Side-chain recognition in a minibinder for a DUF5680 protein

Target, a DUF5680 domain-containing protein from Candidatus Curtissbacteria: MVLFPEGEEKLIFLLISNNIQPVSTPLIKGTTQYDFQNGEYLYRDIFVTGEGNFAGQEVICRGNSPIWTMVYCGAVDQGGMSDFLHISGAKENIGISKDDIFNFLRKALYKNSEEVRFGFPGRRIYQEEKWSYSEIGKKDFRDSPGFSGDEHITYKKRLVYRLFYQGGFLPACWKNSQIILEGLFKPKQEV

Starting binder: LTEEEIKDHLRRLGAKLRAYLRAGDDEGARRAISGMIIMIKVASAENVSNETLNATFDEIRAAR

Computed backbone of the complex, before any changes:
């Protein structure tokens, strides 16, 4: 356990505040929490991290009412996992950091933002040099109360990242959830 | 990913959403909305400030 004096605590906050701003006192002890408030909408991502495994939840609220959520669990391993369900114990340095893996993940999500993580049918693949991102939707919310799927990243064909997700829209049907979420992003009028 | 790339992507998604809603294209609108949710996560992970995200969403709403 690492203890931070008051001065170092403020320094850590200053270093974070220029980029991402996790809440200083998360709602659940031992978690990391990121909040984004825009008008009556709140986006929250709250998660725990172990020695390579992680799990968390994203929520969107309108006022005090949750309207969308997604839970996830996954793993990252710089040395490569032996399969999708296990973190490899082999510590072969393949010359990448955890930051490299997450940087590539964010680029893949950016390039495919309209197609990933909502269970859309089919497989998405994004490749750049020795990196490969793959995502497959297993359940699309158009015909069900929720959505699910999985994704993984390989580097030099070694599995270095995996994630499974499941989520849902909390109003009675997906069309109502779509209409509510449109209020967050929808322009009010044409100019 | 840079802050400007993220902002530009959100602007493009907003423009797509406007066009899809005007055309009555529900599938397109759904994908644009899902893309904007993905980009909130990406922006948070890239340390884009909440101030910048708020300004971007306000701009998208006002652009209508």
């Amino acid at each position: 356990m690492v203890l931070f004096p008051e001065g170092e605590e403020k320094l850590i906050f200053l270093l974070i505040s220029n980029n991402i701003q996790p809440v200083s006192t998360p709602l659940i002890k031992g978690t990391t929490q990121y909040d984004f408030q825009n008008g009556e909408y709140l986006y929250r991502d709250i998660f725990v991290t172990g020695e390579g495994n992680f799990a968390g939840q994203e929520v969107i609220c309108r006022g005090n009412s949750p309207i969308w959520t997604m839970v996830y669990c996954g793993a990252v391993d710089q040395g490569g996992m032996s399969d999708f369900l296990h973190i490899s114990g082999a510590k072969e340095n393949i010359g990448i950091s955890k930051d490299d893996i997450f940087n590539f993940l964010r680029k893949a999500l950016y390039k495919n933002s309209e197609e990933v993580r909502f269970g859309f049918p089919g497989r998405r693949i994004y490749q750049e040099e020795k990196w490969s991102y793959s995502e497959i939707g297993k359940k699309d919310f158009r015909d069900s109360p929720g959505f699910s799927g999985d994704e993984h990243i390989t580097y030099k064909k070694r599995l270095v990242y995996r994630l499974f997700y499941q989520g849902g829209f909390l109003p009675a049907c997906w069309k109502n959830s779509q209409i509510i979420l449109e209020g967050l992003f929808k322009p009010k009028q044409e100019v | 990913l840079t802050e400007e790339e993220i902002k530009d992507h959100l602007r493009r998604l907003g423009a797509k959403l406007r066009a899809y809603l005007r055309a009555g294209d529900d599938e397109g609108a759904r994908r644009a909305i899902s893309g904007m949710i993905i980009m909130i996560k990406v922006a948070s992970a890239e340390n884009v400030s909440n101030e910048t995200l708020n300004a971007t969403f306000d701009e998208i709403r006002a652009a209508r």

The site combines a hydrophobic patch (target F36, Y43, F118, F120 and F185) with charged residues (D45, E58 and E114) and a helix bearing R106 and Y110. The binder meets it with three helices. Every structure and binding effect here is computed by a predictive model, not measured. Each candidate is compared with the template, the best design so far.

1. L53Y replaces a helix 3 leucine resting on target F36. The mutation is predicted to impair binding. The binder shifts, Y53 meets target S17, and helix 1 loses its contact with target F185. The ring may be too large for the leucine's place.

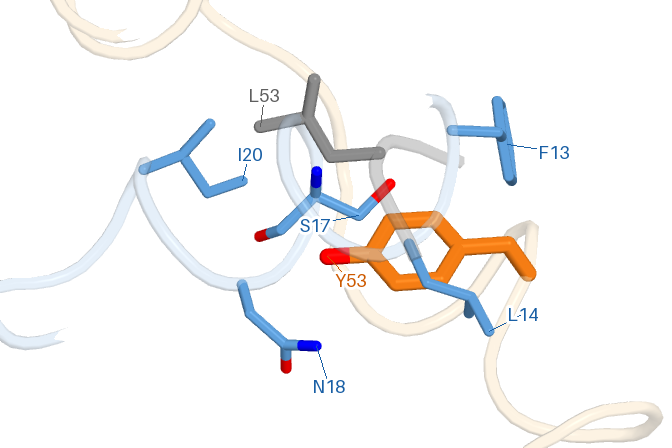
L53Y near target S17 and I20, with the old side chain gray, the new one orange and the target blue. Each close-up shows one of several predicted models, with close polar atoms joined by dashes; the text goes by what most predictions agree on, which may be fewer bonds.

2. R30E changes a helix 2 arginine that pairs with target D140 and touches F120 and W174; A45Y enlarges an alanine beside target R106. Predicted binding is about unchanged. E30 pairs with target K139, while Y45 hydrogen-bonds to target D45. Gains and losses may cancel, and the template stays.

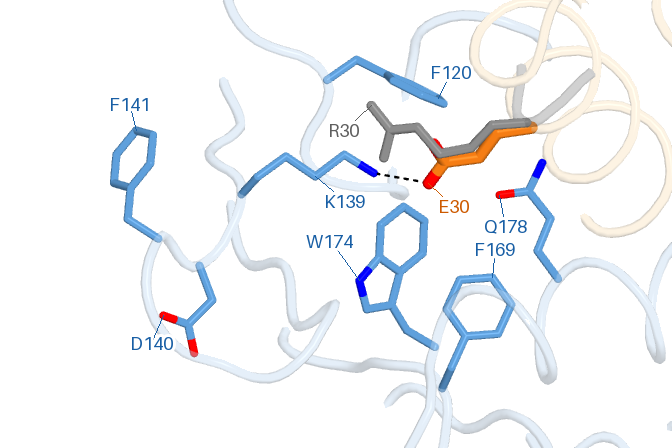
R30E among target F120, K139, D140 and W174.

3. R22Q alters a residue with no stable target contact, and L53W again replaces the leucine on target F36. The pair is expected to reduce affinity. The binder moves, bringing W53 against target I16 and I20. As with tyrosine, bulk at 53 is the likely difficulty, although R22Q is not tested alone.

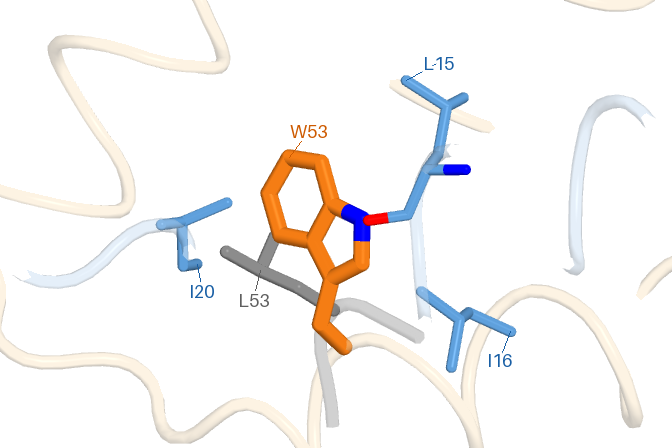
L53W near target L15, I16 and I20.

4. G35T adds a side chain where helix 2 grazes target S113 and E114. This is predicted to impair binding severely, and no reliable complex emerges. Glycine probably permits a close approach that branched threonine obstructs.

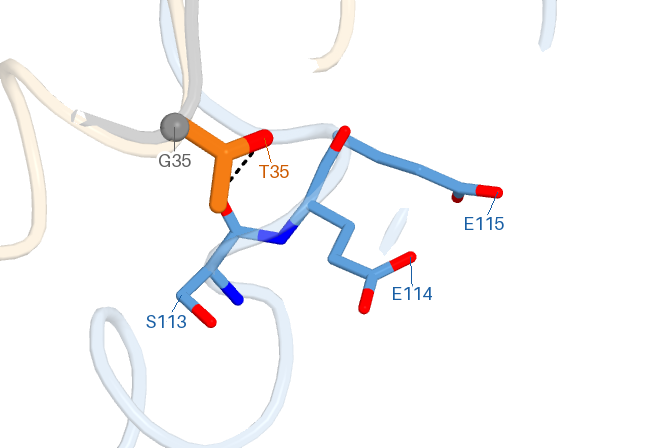
G35T beside target S113, E114 and E115.

5. H9Q replaces a helix 1 histidine hydrogen-bonded to target S113 and the Y110 backbone. N54S shortens a helix 3 asparagine touching target F36, Q37 and N38. Together they are predicted to improve binding, and both enter the template. Q9 keeps the histidine's bonds, S54 retains F36 and N38, and binder E5 and R12 now reach target Y110. Helix 1 may sit better, but neither mutation can be credited alone.

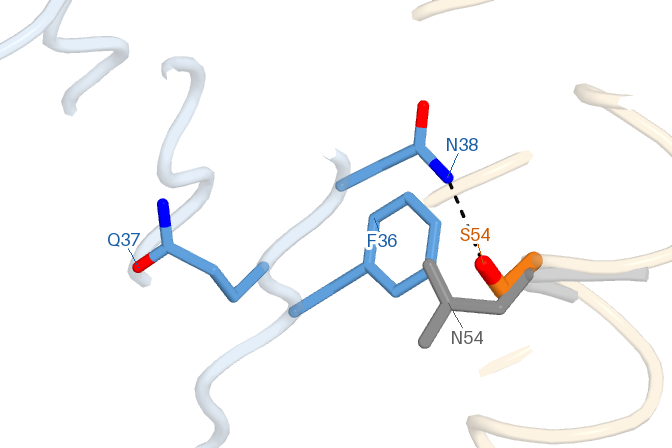
N54S beside target F36, Q37 and N38.

6. R30Y replaces the arginine lying against target F141 and W174, and V42Y enlarges a valine on target L109. A large reduction in affinity is expected, with no dependable pose. Since position 30 accepted glutamate in candidate 2, crowding at 42 is plausible, but either ring could be responsible.

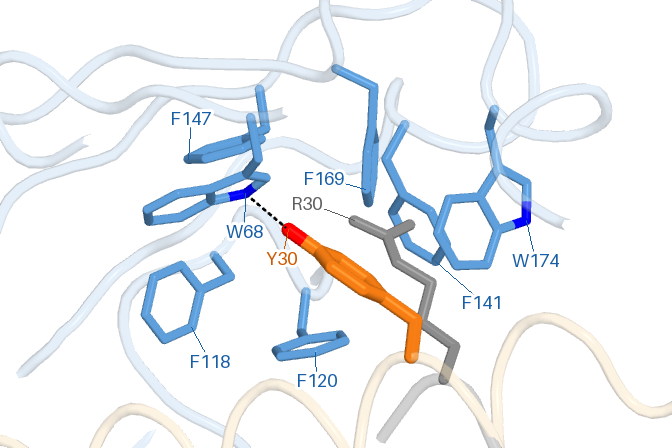
R30Y among target F120, F141 and W174.

7. R61F removes a helix 3 arginine that hydrogen-bonds to target N38 and the L184 backbone. The model predicts impaired binding. In a shifted pose, F61 lies on target I12 and F13. Phenylalanine cannot supply those hydrogen bonds, which probably help locate the helix.

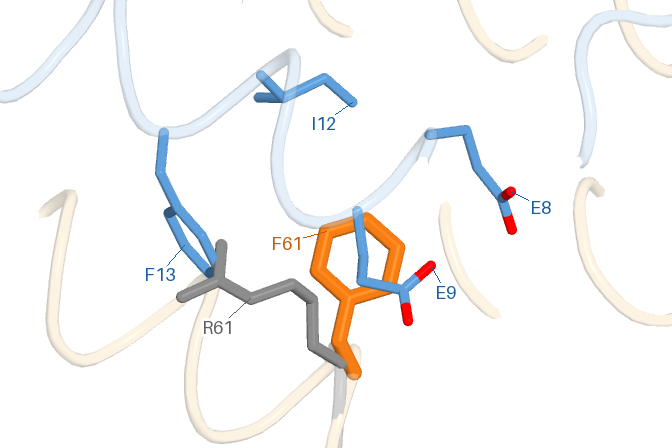
R61F near target I12 and F13.

8. S44H enlarges a helix 2 serine touching target Y34. It is expected to enhance affinity and joins the template. H44 contacts both Y34 and Y43 of the target, and binder K41 gains a hydrogen bond to target Y72. The longer side chain seems to fill space beside the tyrosines.

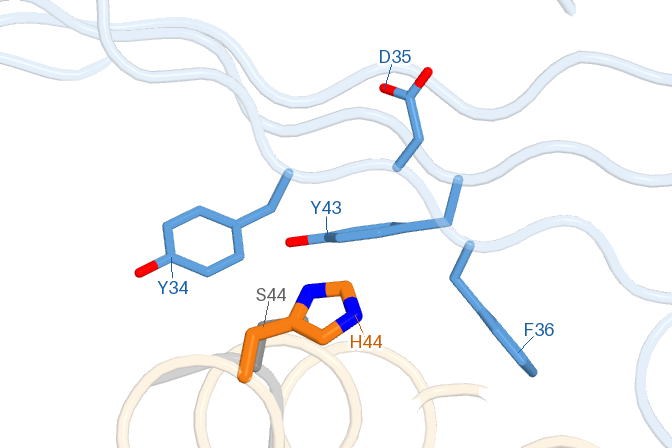
S44H beside target Y34, F36 and Y43.

9. Q9E charges the glutamine on target Y110 and S113, and D26T removes an aspartate paired with target K175. A45G trims the alanine by target R106, while T56V changes a residue outside the interface. The set is predicted to improve binding and becomes the template. E9 keeps the S113 bond but loses that to the Y110 backbone, T26 bonds through its backbone to target Q178, and G45 only brushes R106. These contacts do not clearly explain the gain.

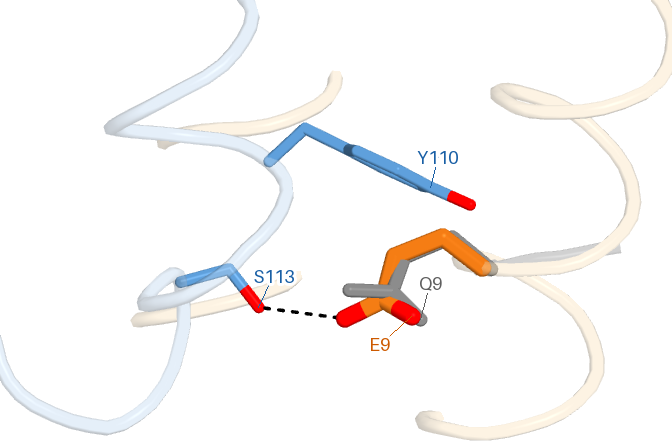
Q9E beside target Y110 and S113.

10. H44K exchanges the histidine on target Y34 and Y43 for lysine. Expected affinity hardly changes, so histidine stays. K44 touches only Y34, suggesting that neither a ring nor the Y43 contact is essential.

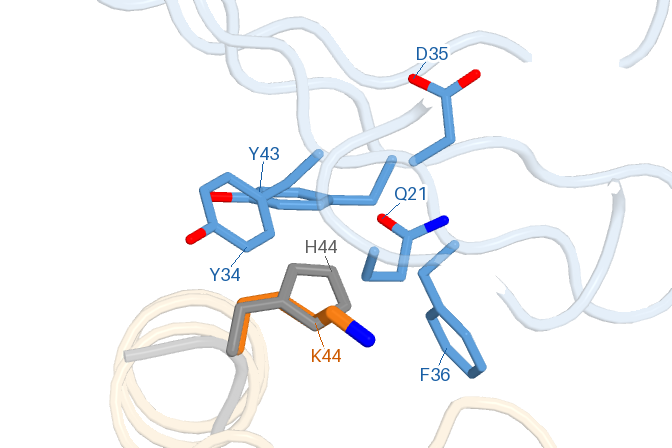
H44K beside target Y34 and Y43.

11. N50T replaces a helix 3 asparagine that hydrogen-bonds to the backbone of target S17 and D35 and touches F36. Binding is predicted to be greatly impaired. T50 bonds to the S17 and N18 backbone but loses D35 and F36. The amide apparently bridges two target segments that shorter threonine cannot span.

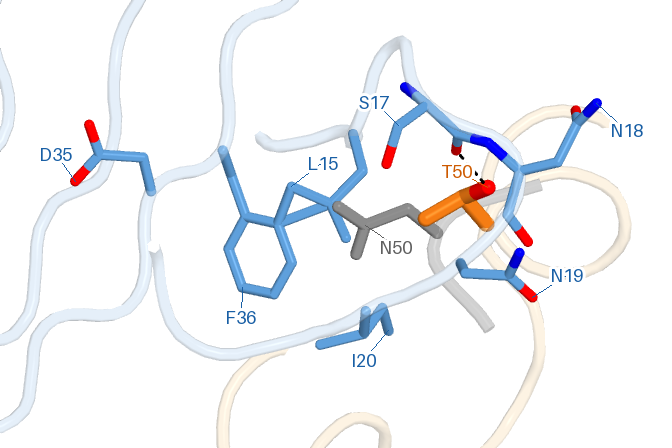
N50T among target S17, N18, D35 and F36.

12. L1M changes the leucine on target R106 and Y110, and R31F the arginine bonded to the target E114 backbone. H44W enlarges the histidine by target Y34 and Y43, and D58Q replaces an aspartate bonded to target N38. The combination is expected to reduce affinity sharply. W44 spreads onto target D35 and F36, but M1 leaves R106, and positions 31 and 58 lose their hydrogen bonds. Those losses may outweigh the added packing, though no cause is isolated.

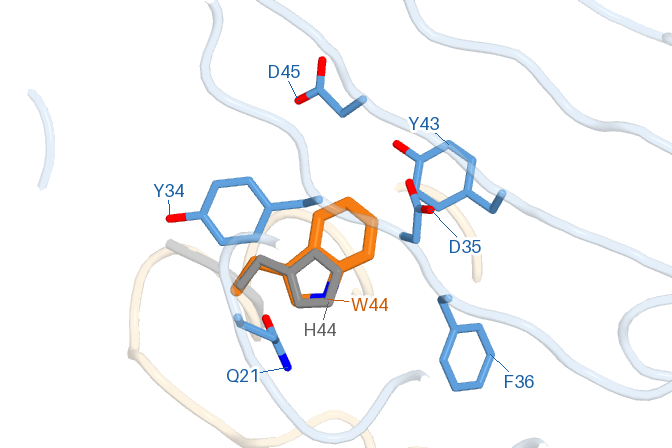
H44W among target Y34, D35, F36 and Y43.

13. E9K reverses the charge beside target Y110 and S113, while R31L replaces the arginine on target E114 and F120. This candidate is predicted to impair binding. K9 forms a salt bridge with E114 but gives up the S113 bond, and L31 keeps F120 without bonding to the E114 backbone. The new ion pair may be a poor trade for those hydrogen bonds.

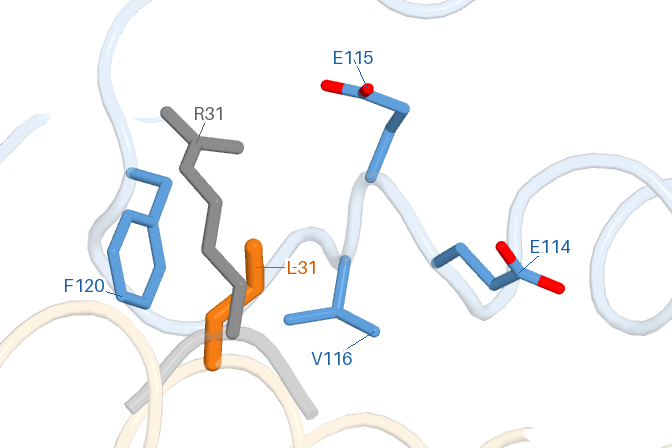
R31L beside target E114, E115 and F120.

14. K16T removes a salt bridge to target E114, and M39Q replaces a methionine on target Y110 and S113. L53D charges the leucine on target F36, and A63K lengthens an alanine grazing target P187. Affinity is expected to fall steeply, and no credible pose is found. Polar groups at the greasy contacts of 39 and 53 are plausible causes, as is the missing salt bridge.

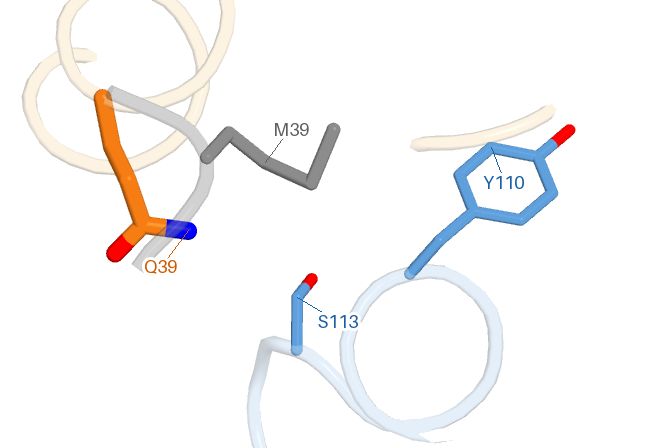
M39Q beside target Y110 and S113.

15. T26L replaces the threonine whose backbone bonds to target Q178. Predicted binding stays level, and threonine is retained. L26 makes only glancing contact with target Q178 and E182, so this position probably contributes little.

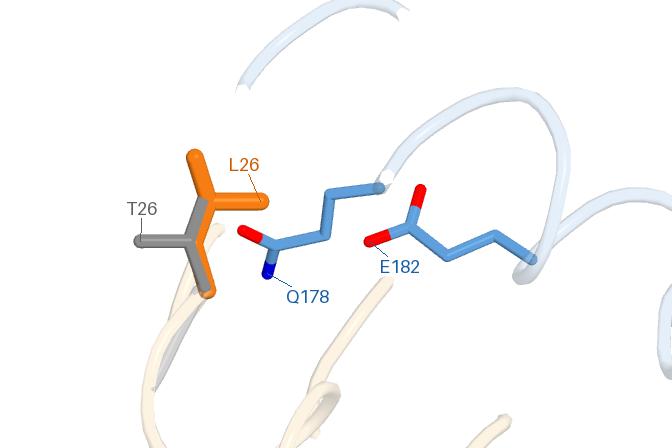
T26L near target Q178 and E182.

16. L21F enlarges a helix 1 leucine on target E182 and K186, and N50F replaces the asparagine bridging target S17 and D35. The pair is predicted to impair binding strongly. The binder is displaced, with F21 near target L11 and F50 scarcely touching target N18 and Q21. Loss of the amide bridge fits the N50T result, although L21F may contribute.

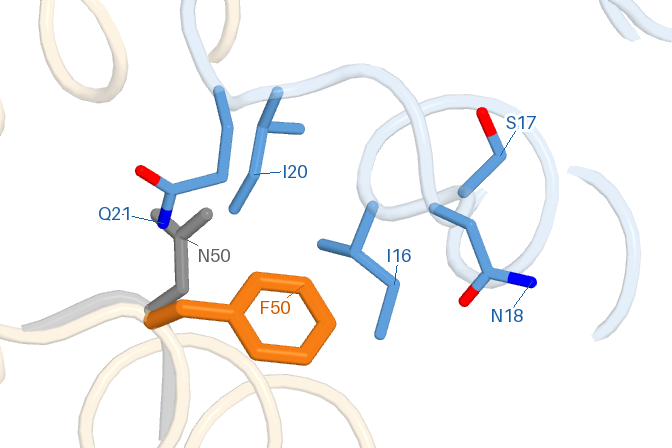
N50F near target S17, N18 and Q21.

The best design is candidate 9, carrying H9E, D26T, S44H, A45G, N54S and T56V. Its interface is confidently modelled, and it is predicted to bind far better than the start.

Final binder: LTEEEIKDELRRLGAKLRAYLRAGDTEGARRAISGMIIMIKVAHGENVSNETLSAVFDEIRAAR

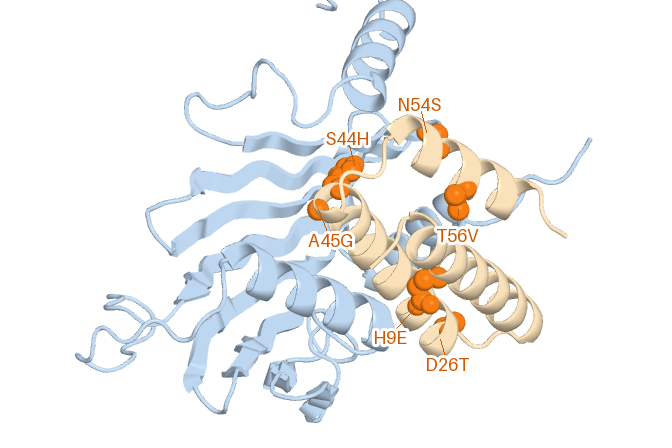
The final complex, with the target pale blue, the binder pale orange and side chains that differ from the start as orange spheres.

The predictions favor a hydrophobic core held in place by specific polar contacts. Binder L17, I33, M36 and F57 cover target F185, while I37 and I38 meet target F118 and binder K41 pairs with target D45 and E58. These residues are never varied, so their importance is inferred from contacts alone.

Single mutations support glycine at binder 35, asparagine at 50, arginine at 61, leucine over tyrosine at 53, and histidine or lysine over serine at 44. Less directly, the results favor glutamine or glutamate at 9 for target S113, and arginine at 31 for the target E114 backbone. Position 26 appears tolerant. The changes to avoid are added bulk at 35 or 53 and, above all, loss of the amide bridge at 50 or the arginine's hydrogen bonding at 61.